Designing a minibinder against a PTS sugar transporter IIA subunit

A histidine on a strand stood out at this binding site, where every other residue belonged to a helix or a loop. The target was PTS sugar transporter subunit IIA from Acholeplasmataceae, possibly a single domain of it, and the binder was a 76-residue miniprotein. Every structure and outcome below was predicted by a model, and none was measured at the bench.

Target sequence: MNIFKETHIYLDLAIENKQALFNFIGDELKKLGRVTESKDFVRALNKRESEISTGIGDGLAIPHALDTSVLFPTVLYMRLKEPIAYEALDQKPVQEIFSIAMPNSYQKEHLEILSKIANLYLDDATKEALQAANTASKVYQLLSKTLK

Starting binder sequence: EEEEEEEEEEEEEDIRAMVYINLKFILKEAEKIDHDDEDEKQSIKNQLKVLYDKFEDYFNEDAVELLIDIIRELNQ

In silico complex, binder last:
Amino acid sequence: MNIFKETHIYLDLAIENKQALFNFIGDELKKLGRVTESKDFVRALNKRESEISTGIGDGLAIPHALDTSVLFPTVLYMRLKEPIAYEALDQKPVQEIFSIAMPNSYQKEHLEILSKIANLYLDDATKEALQAANTASKVYQLLSKTLK
Amino acid sequence: EEEEEEEEEEEEEDIRAMVYINLKFILKEAEKIDHDDEDEKQSIKNQLKVLYDKFEDYFNEDAVELLIDIIRELNQ
């Protein structure tokens, strides 16, 4: 089961705030058959967010959780039409989101994906190419090797 | 109790990873600021203070090395 697919890419999303973002993530994961219940994963996201904000900086957030509701490891990429407040340390709003959903017992894989996403975004050439991509196909081409 | 200990260890690993990642992003920002701009330098210092004050117990050797690198960058 592929962790990242072209259907996991959402561009130009209208999301009003962090909670609406989490609800969108849960609902989309349910629609994709990746979680058993949207609200269970949303609860896991909120619990995880309370430990240390997943707003990394420079407009990136990586909301992530391991939970019994997750059937298959999944990464989503979302780009918001307008940035939202997210409580990142640099106090900048978030406009790009990678979300990671993992079944329980996938902690090692979870940390590996988290690190890969961070390192991808720390590479200016890759970040700029990603931000310039205007179709799911182009985004997928840029990300698929890293997120496999 | 065993499940609680395993869950706590996983949370600590996640927090340590997030601390490390935040420090890498802060270092990259510090490398890009105008070092004559005290407001930009203060913004970096504030981020470090918040991170350290809340998560000091999660600063392993790699995180401490990043912290030192950031401080050196600010003092150029």

The starting binder laid its first helix along the site. Binder D14 and M18 met that histidine, target H64, while binder I21 and F25 lay against target I56 and A118. The second helix reached target I52, L89 and D90. Each design was made from, and compared with, the best one so far, called the reference, which at first was this starting sequence.

I15R came out far behind in the prediction. The isoleucine, on the first helix, had rested against target E51, and arginine kept that contact and added a salt bridge to it. Meanwhile binder M18 lost touch with target T54. The longer, charged side chain may have disturbed nearby packing, though the contacts did not clearly account for so large a drop.

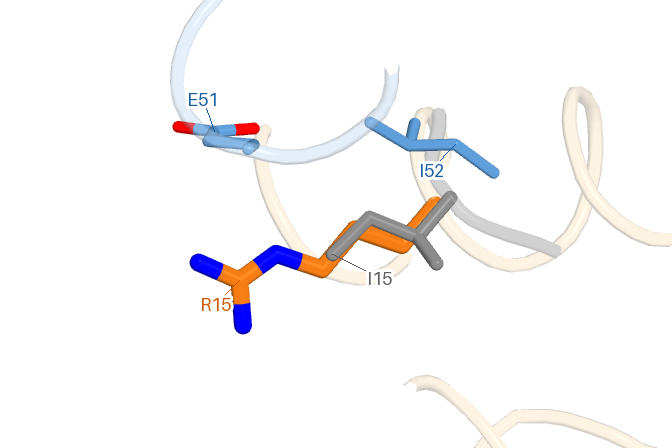
Binder mutation I15R with target E51 and I52, showing the old side chain in gray, the new one in orange and target residues in blue. Only one of the repeated predictions is pictured each time, with dashes for its possible hydrogen bonds; the text follows the consensus of the predictions, so the two can differ.

F25M made the binder much less likely to bind, by the model. The phenylalanine ring had occupied a hydrophobic patch formed by target I56, L60, A118, Y121 and L122, whereas methionine reached only I56 and L122. Being hydrophobic was apparently not enough here, as a thin, flexible chain covers less surface than a ring.

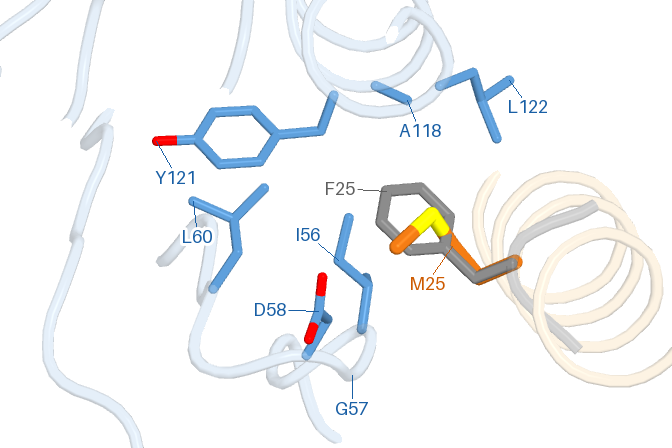
F25M among target I56, G57, D58, L60, A118, Y121 and L122.

E11N+K24L+F25W+K32N was inferior by the score. The tryptophan spread onto target G57 and D58 and hydrogen bonded to the backbone of target A118, and binder N11 removed a negative charge beside target E51. However, replacing the lysines cost a hydrogen bond to target N119 and a salt bridge to target D124. Those losses may have outweighed any gain, but the tryptophan was never tested alone.

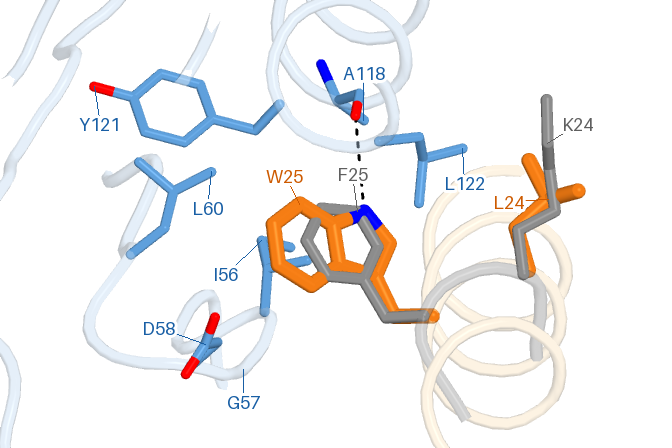
F25W and K24L with target I56, G57, D58, L60, A118, Y121 and L122.

E11Q+E13K+M18E+L51V was expected to hurt badly, and the model could not place the binder reliably. In the reference, binder M18 had nestled among target I52, T54, H64 and L114, binder E13 had hydrogen bonded to target Q107, and binder L51 had touched target L89. Burying a charge in the methionine's largely nonpolar site was a plausible cause, though it was not isolated.

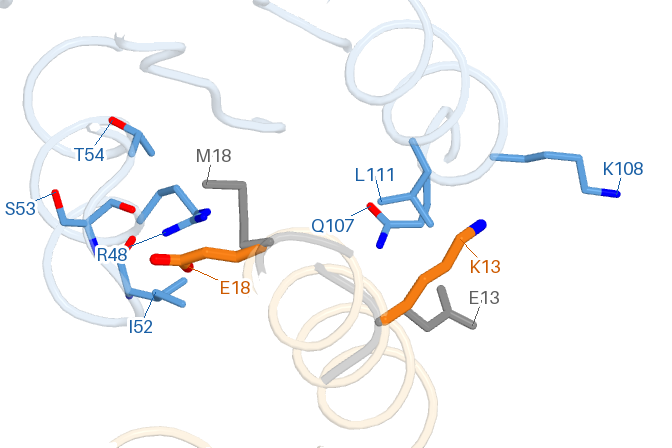
M18E and E13K, laid onto the earlier design's pose, with target R48, I52, S53, T54, Q107, K108 and L111.

E1N+M18I+N22L+K54N finished about level with the reference and was not kept. Binder I18 retained target I52, H64 and L114 but missed T54, while binder L22 added target I52 and I56 to the asparagine's contact with L89. Binder positions 1 and 54 made no lasting contact before or after. In this company, at least, another hydrophobic residue at 18 seemed tolerable.

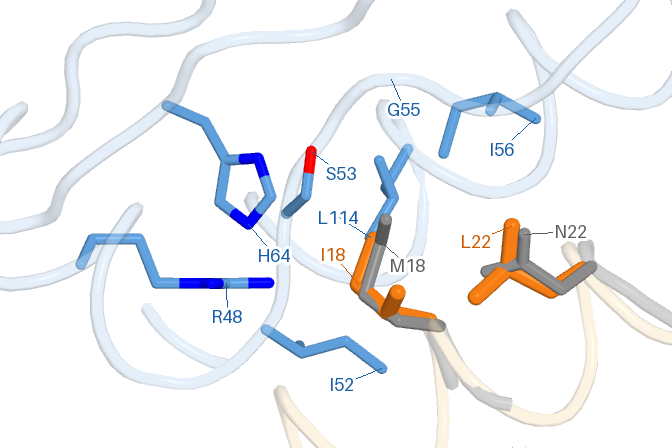
M18I and N22L beside target R48, I52, S53, G55, I56, H64 and L114.

E13D+I21V+L51F+F55Y fell far behind in the prediction, leaving no trustworthy pose to inspect. It shortened the binder side chain that had bonded to target Q107 and the one that had lain against target I56, L114 and A118. It also enlarged the second-helix residues facing target L89 and I52. Either lost reach or added bulk could have spoiled the fit.

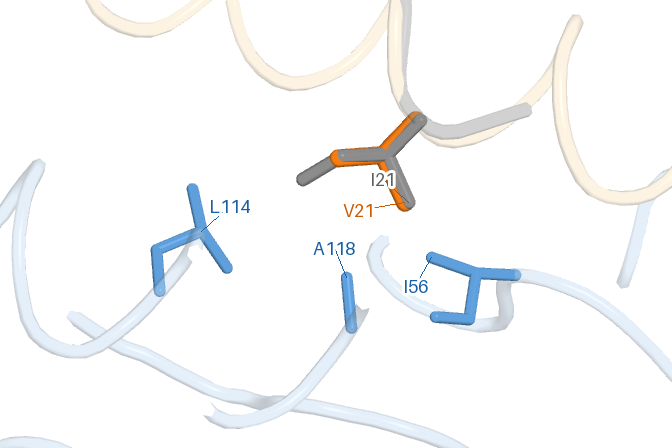
I21V with target I56, L114 and A118.

E11K came out ahead in the prediction and became the reference. The binder's glutamate had sat against target E51, placing like charges together. Lysine kept the contact without forming a salt bridge, so relief of repulsion was the likeliest explanation. Binder I15 also moved off target E51. The earlier neutral replacements at 11 had come with other mutations, which could have masked a similar benefit.

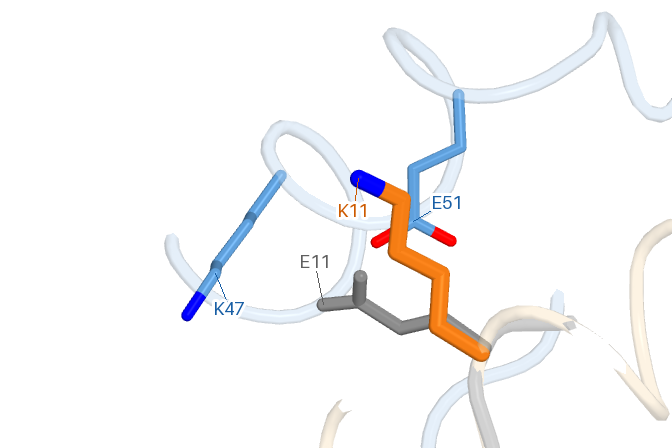
E11K near target K47 and E51.

L51N was far inferior by the score. This second-helix leucine had leaned on target L89, which asparagine only grazed, and binder V50 lost that contact too. The first helix also adjusted: binder I15 met target I52, binder N22 bonded to the backbone of target I56, and binder F25 traded target L60 for D58. These new contacts apparently could not replace hydrophobic cover over target L89.

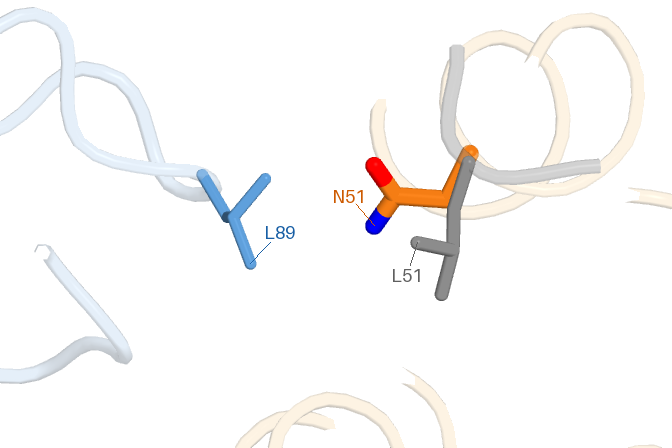
L51N next to target L89.

V50T made no real difference to the prediction, and valine stayed. Threonine has nearly the same branched shape and touched target L89 as valine had. Binder position 50 thus seemed able to accept a polar group when shape and contact were preserved.

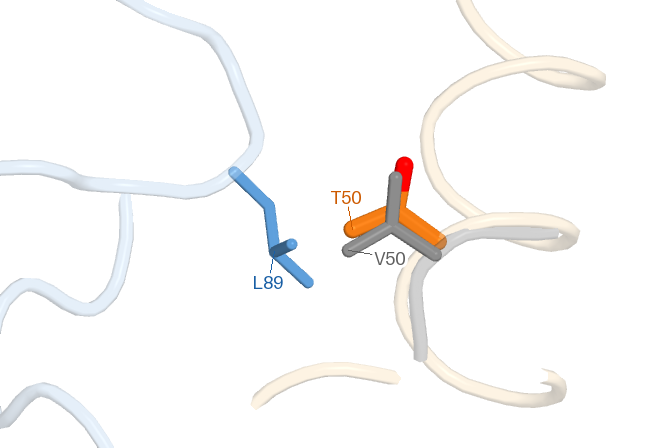
V50T next to target L89.

With A17S+Q47A+V50I+F55R, binding was much less likely, by the model, and no dependable pose emerged. Previously binder A17 had only brushed target L111 and L114, binder Q47 had lain against target L89 and D90, and binder V50 and F55 had met target L89 and I52 respectively. Trimming the glutamine or putting a charge beside target I52 might have been responsible, but the effects could not be separated.

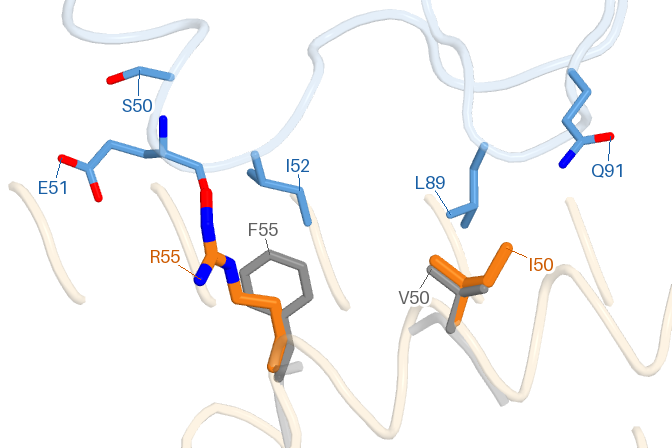
F55R and V50I with target S50, E51, I52, L89 and Q91.

A17L was expected to help, and it was carried forward alongside E11K. Where alanine had scarcely reached target L111 and L114, leucine settled against both. It probably filled spare room between the binder's first helix and the hydrophobic face of a target helix. Binder F25 lost its contact with target L60, which did not cancel the gain.

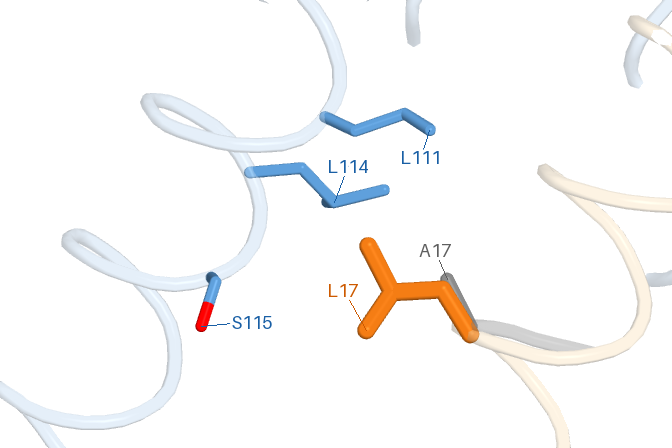
A17L facing target L111, L114 and S115.

D14T+N22K+K32R+F55H was superior by the score, and all four mutations joined the reference. Binder D14 had formed a salt bridge with target R48 and a hydrogen bond with H64, but close to the negative target E51. Threonine instead touched target R48 and H110 and hydrogen bonded to Q107. Binder position 22 left target L89 for I52, with the lysine bonding to the backbone of target S53 and G55, a natural pairing because loop carbonyls readily accept hydrogen bonds.

Binder R32 kept the salt bridge to target D124, and binder H55 stayed on target I52. Binder I15 also gained target I52, and binder F25 regained target L60. The contacts changed most at 14 and 22, but no single mutation could be credited.

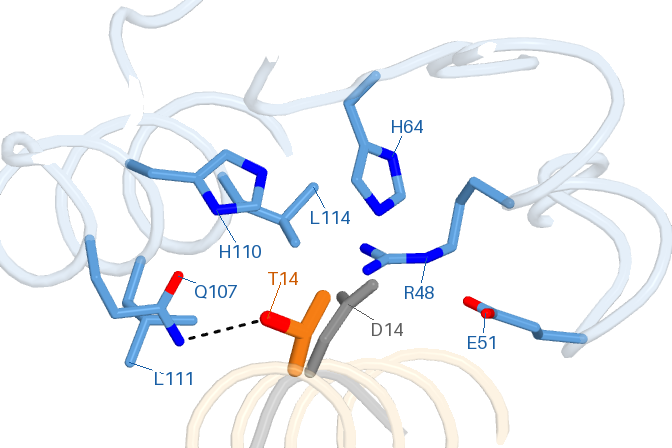
D14T among target R48, E51, H64, Q107, H110, L111 and L114.

E10L+K11D+I26L+H55F landed far behind in the prediction. The new binder residues at 10, 26 and 55 made much the same contacts as the old. Binder D11 gained a salt bridge to target R48 but put a negative charge back beside target E51. Binder E13 also lost its hydrogen bond to target Q107, and binder R32 its bridge to target D124. Renewed repulsion would fit the E11K result, though it need not have acted alone.

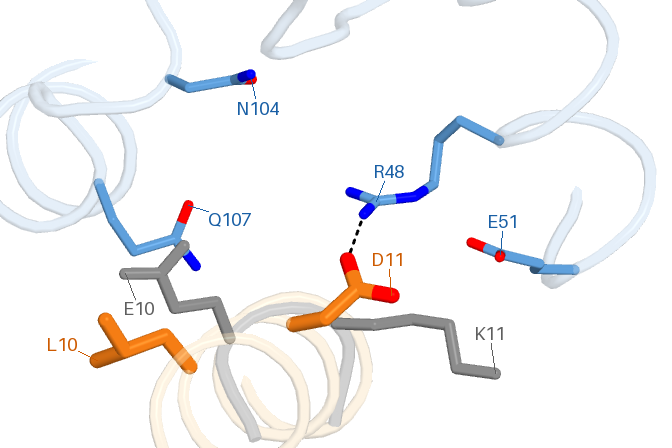
K11D and E10L with target R48, E51, N104 and Q107.

K28L was expected to hurt a great deal. The lysine, late in the first helix, had rested on target L122, hydrogen bonded to its backbone and formed a salt bridge with target D124. Leucine preserved only the nonpolar contact, which suggested that the charged tip was the valuable part.

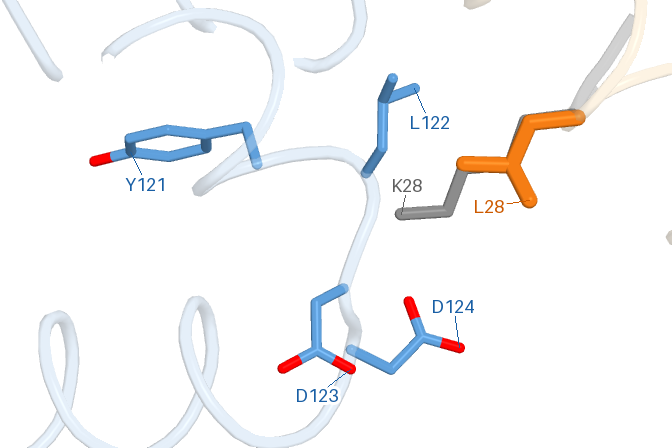
K28L beside target Y121, L122, D123 and D124.

K28R left the binder about as likely to bind, by the model, so lysine remained. Arginine reproduced the contact with target L122, the backbone hydrogen bond and the salt bridge to target D124. Together with the leucine result, this pointed to a need for a long, positive hydrogen bond donor.

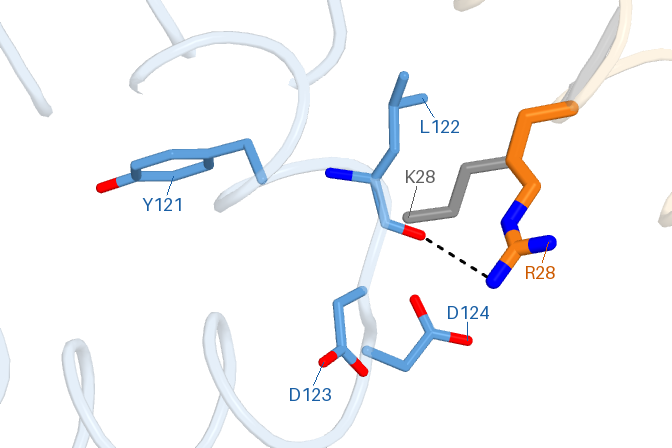
K28R beside target Y121, L122, D123 and D124.

By the score, E10Q+K28N+E29H+L51E was greatly inferior. Binder Q10 still met target Q107, and binder H29 removed a like charge near target D90. But binder N28 lost the polar links to target L122 and D124, L51E set a charge against target L89, and binder K22 lost its bond to target G55. The changes at 28 and 51 were the natural suspects, given the single mutations there.

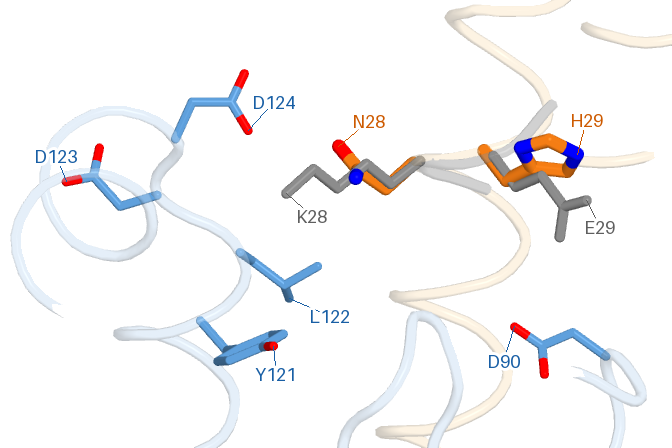
K28N and E29H with target D90, Y121, L122, D123 and D124.

E10L+L17W+V50F+L51I came out a long way behind in the prediction. Binder W17 touched target L111 but no longer L114, and binder M18 slipped off target T54. The other new residues kept their partners, target Q107 and L89. Tryptophan may have been too large for the space that leucine filled, although the altered shapes at 50 and 51 could also have mattered.

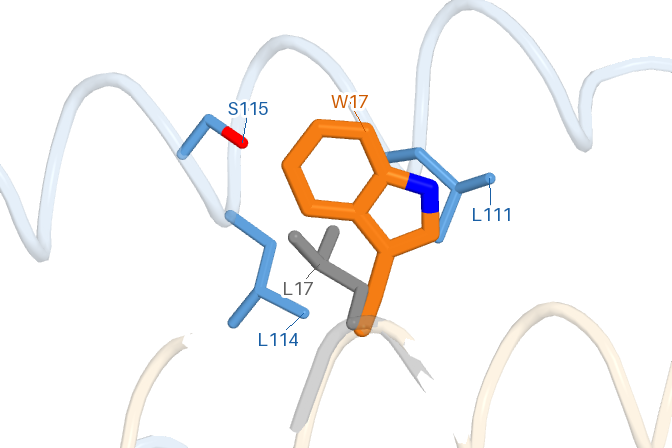
L17W facing target L111, L114 and S115.

L17E+I21M+F25N+R32K was far less likely to bind, by the model. The binder adopted a different pose, in which none of the mutated residues held a stable contact. Binder L17, I21 and F25 had formed a hydrophobic stripe running from target L111 to L122, and binder R32 had paired with target D124. Making both ends of that stripe polar probably removed much of what positioned the helix.

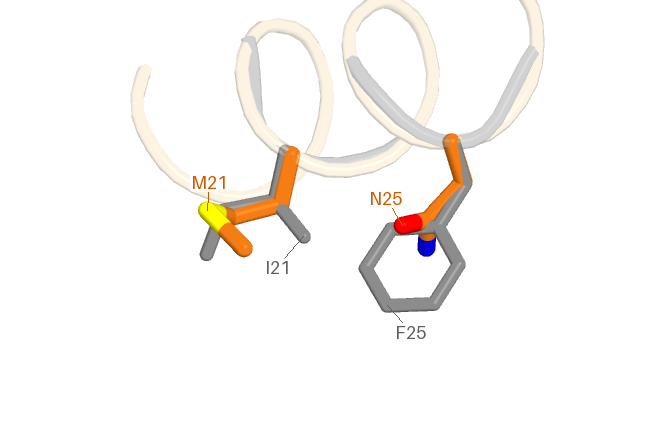
F25N and I21M, with the old binder laid onto the new pose and no target residue close enough to be drawn.

The best design overall was therefore the starting binder with E11K+D14T+A17L+N22K+K32R+F55H. It came out far ahead of the start in the prediction, and its interface was modelled with confidence.

Final binder sequence: EEEEEEEEEEKEETIRLMVYIKLKFILKEAERIDHDDEDEKQSIKNQLKVLYDKHEDYFNEDAVELLIDIIRELNQ

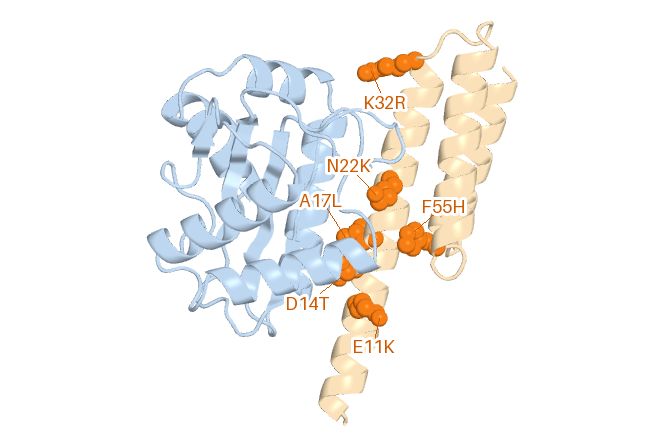
The whole final complex, with the target in pale blue, the binder in pale orange and side chains that differ from the start as orange spheres.

For this target, the predictions favored a hydrophobic stripe on the binder's first helix. It comprised leucine at 17 against target L111 and L114, a nonpolar residue at 18 by target I52 and H64, isoleucine at 21, and a phenylalanine ring at 25 in the patch between target I56 and Y121. On the second helix they favored leucine at 51 over target L89, while position 50 accepted valine or threonine.

Around that core, they favored lysine at binder position 11 beside target E51, and lysine or arginine at 28 to reach target D124 and the L122 backbone. Binder T14, K22, R32 and H55 were favored as a set, bringing hydrogen bonds to target Q107 and the loop backbone at S53 and G55. The changes to avoid most clearly were arginine at 15, methionine at 25, leucine at 28 and asparagine at 51. Combined mutations also argued, less directly, against acids at 11, 17 or 18 and against tryptophan at 17. A new salt bridge was no guarantee of better predicted binding, particularly when existing contacts were lost along with it.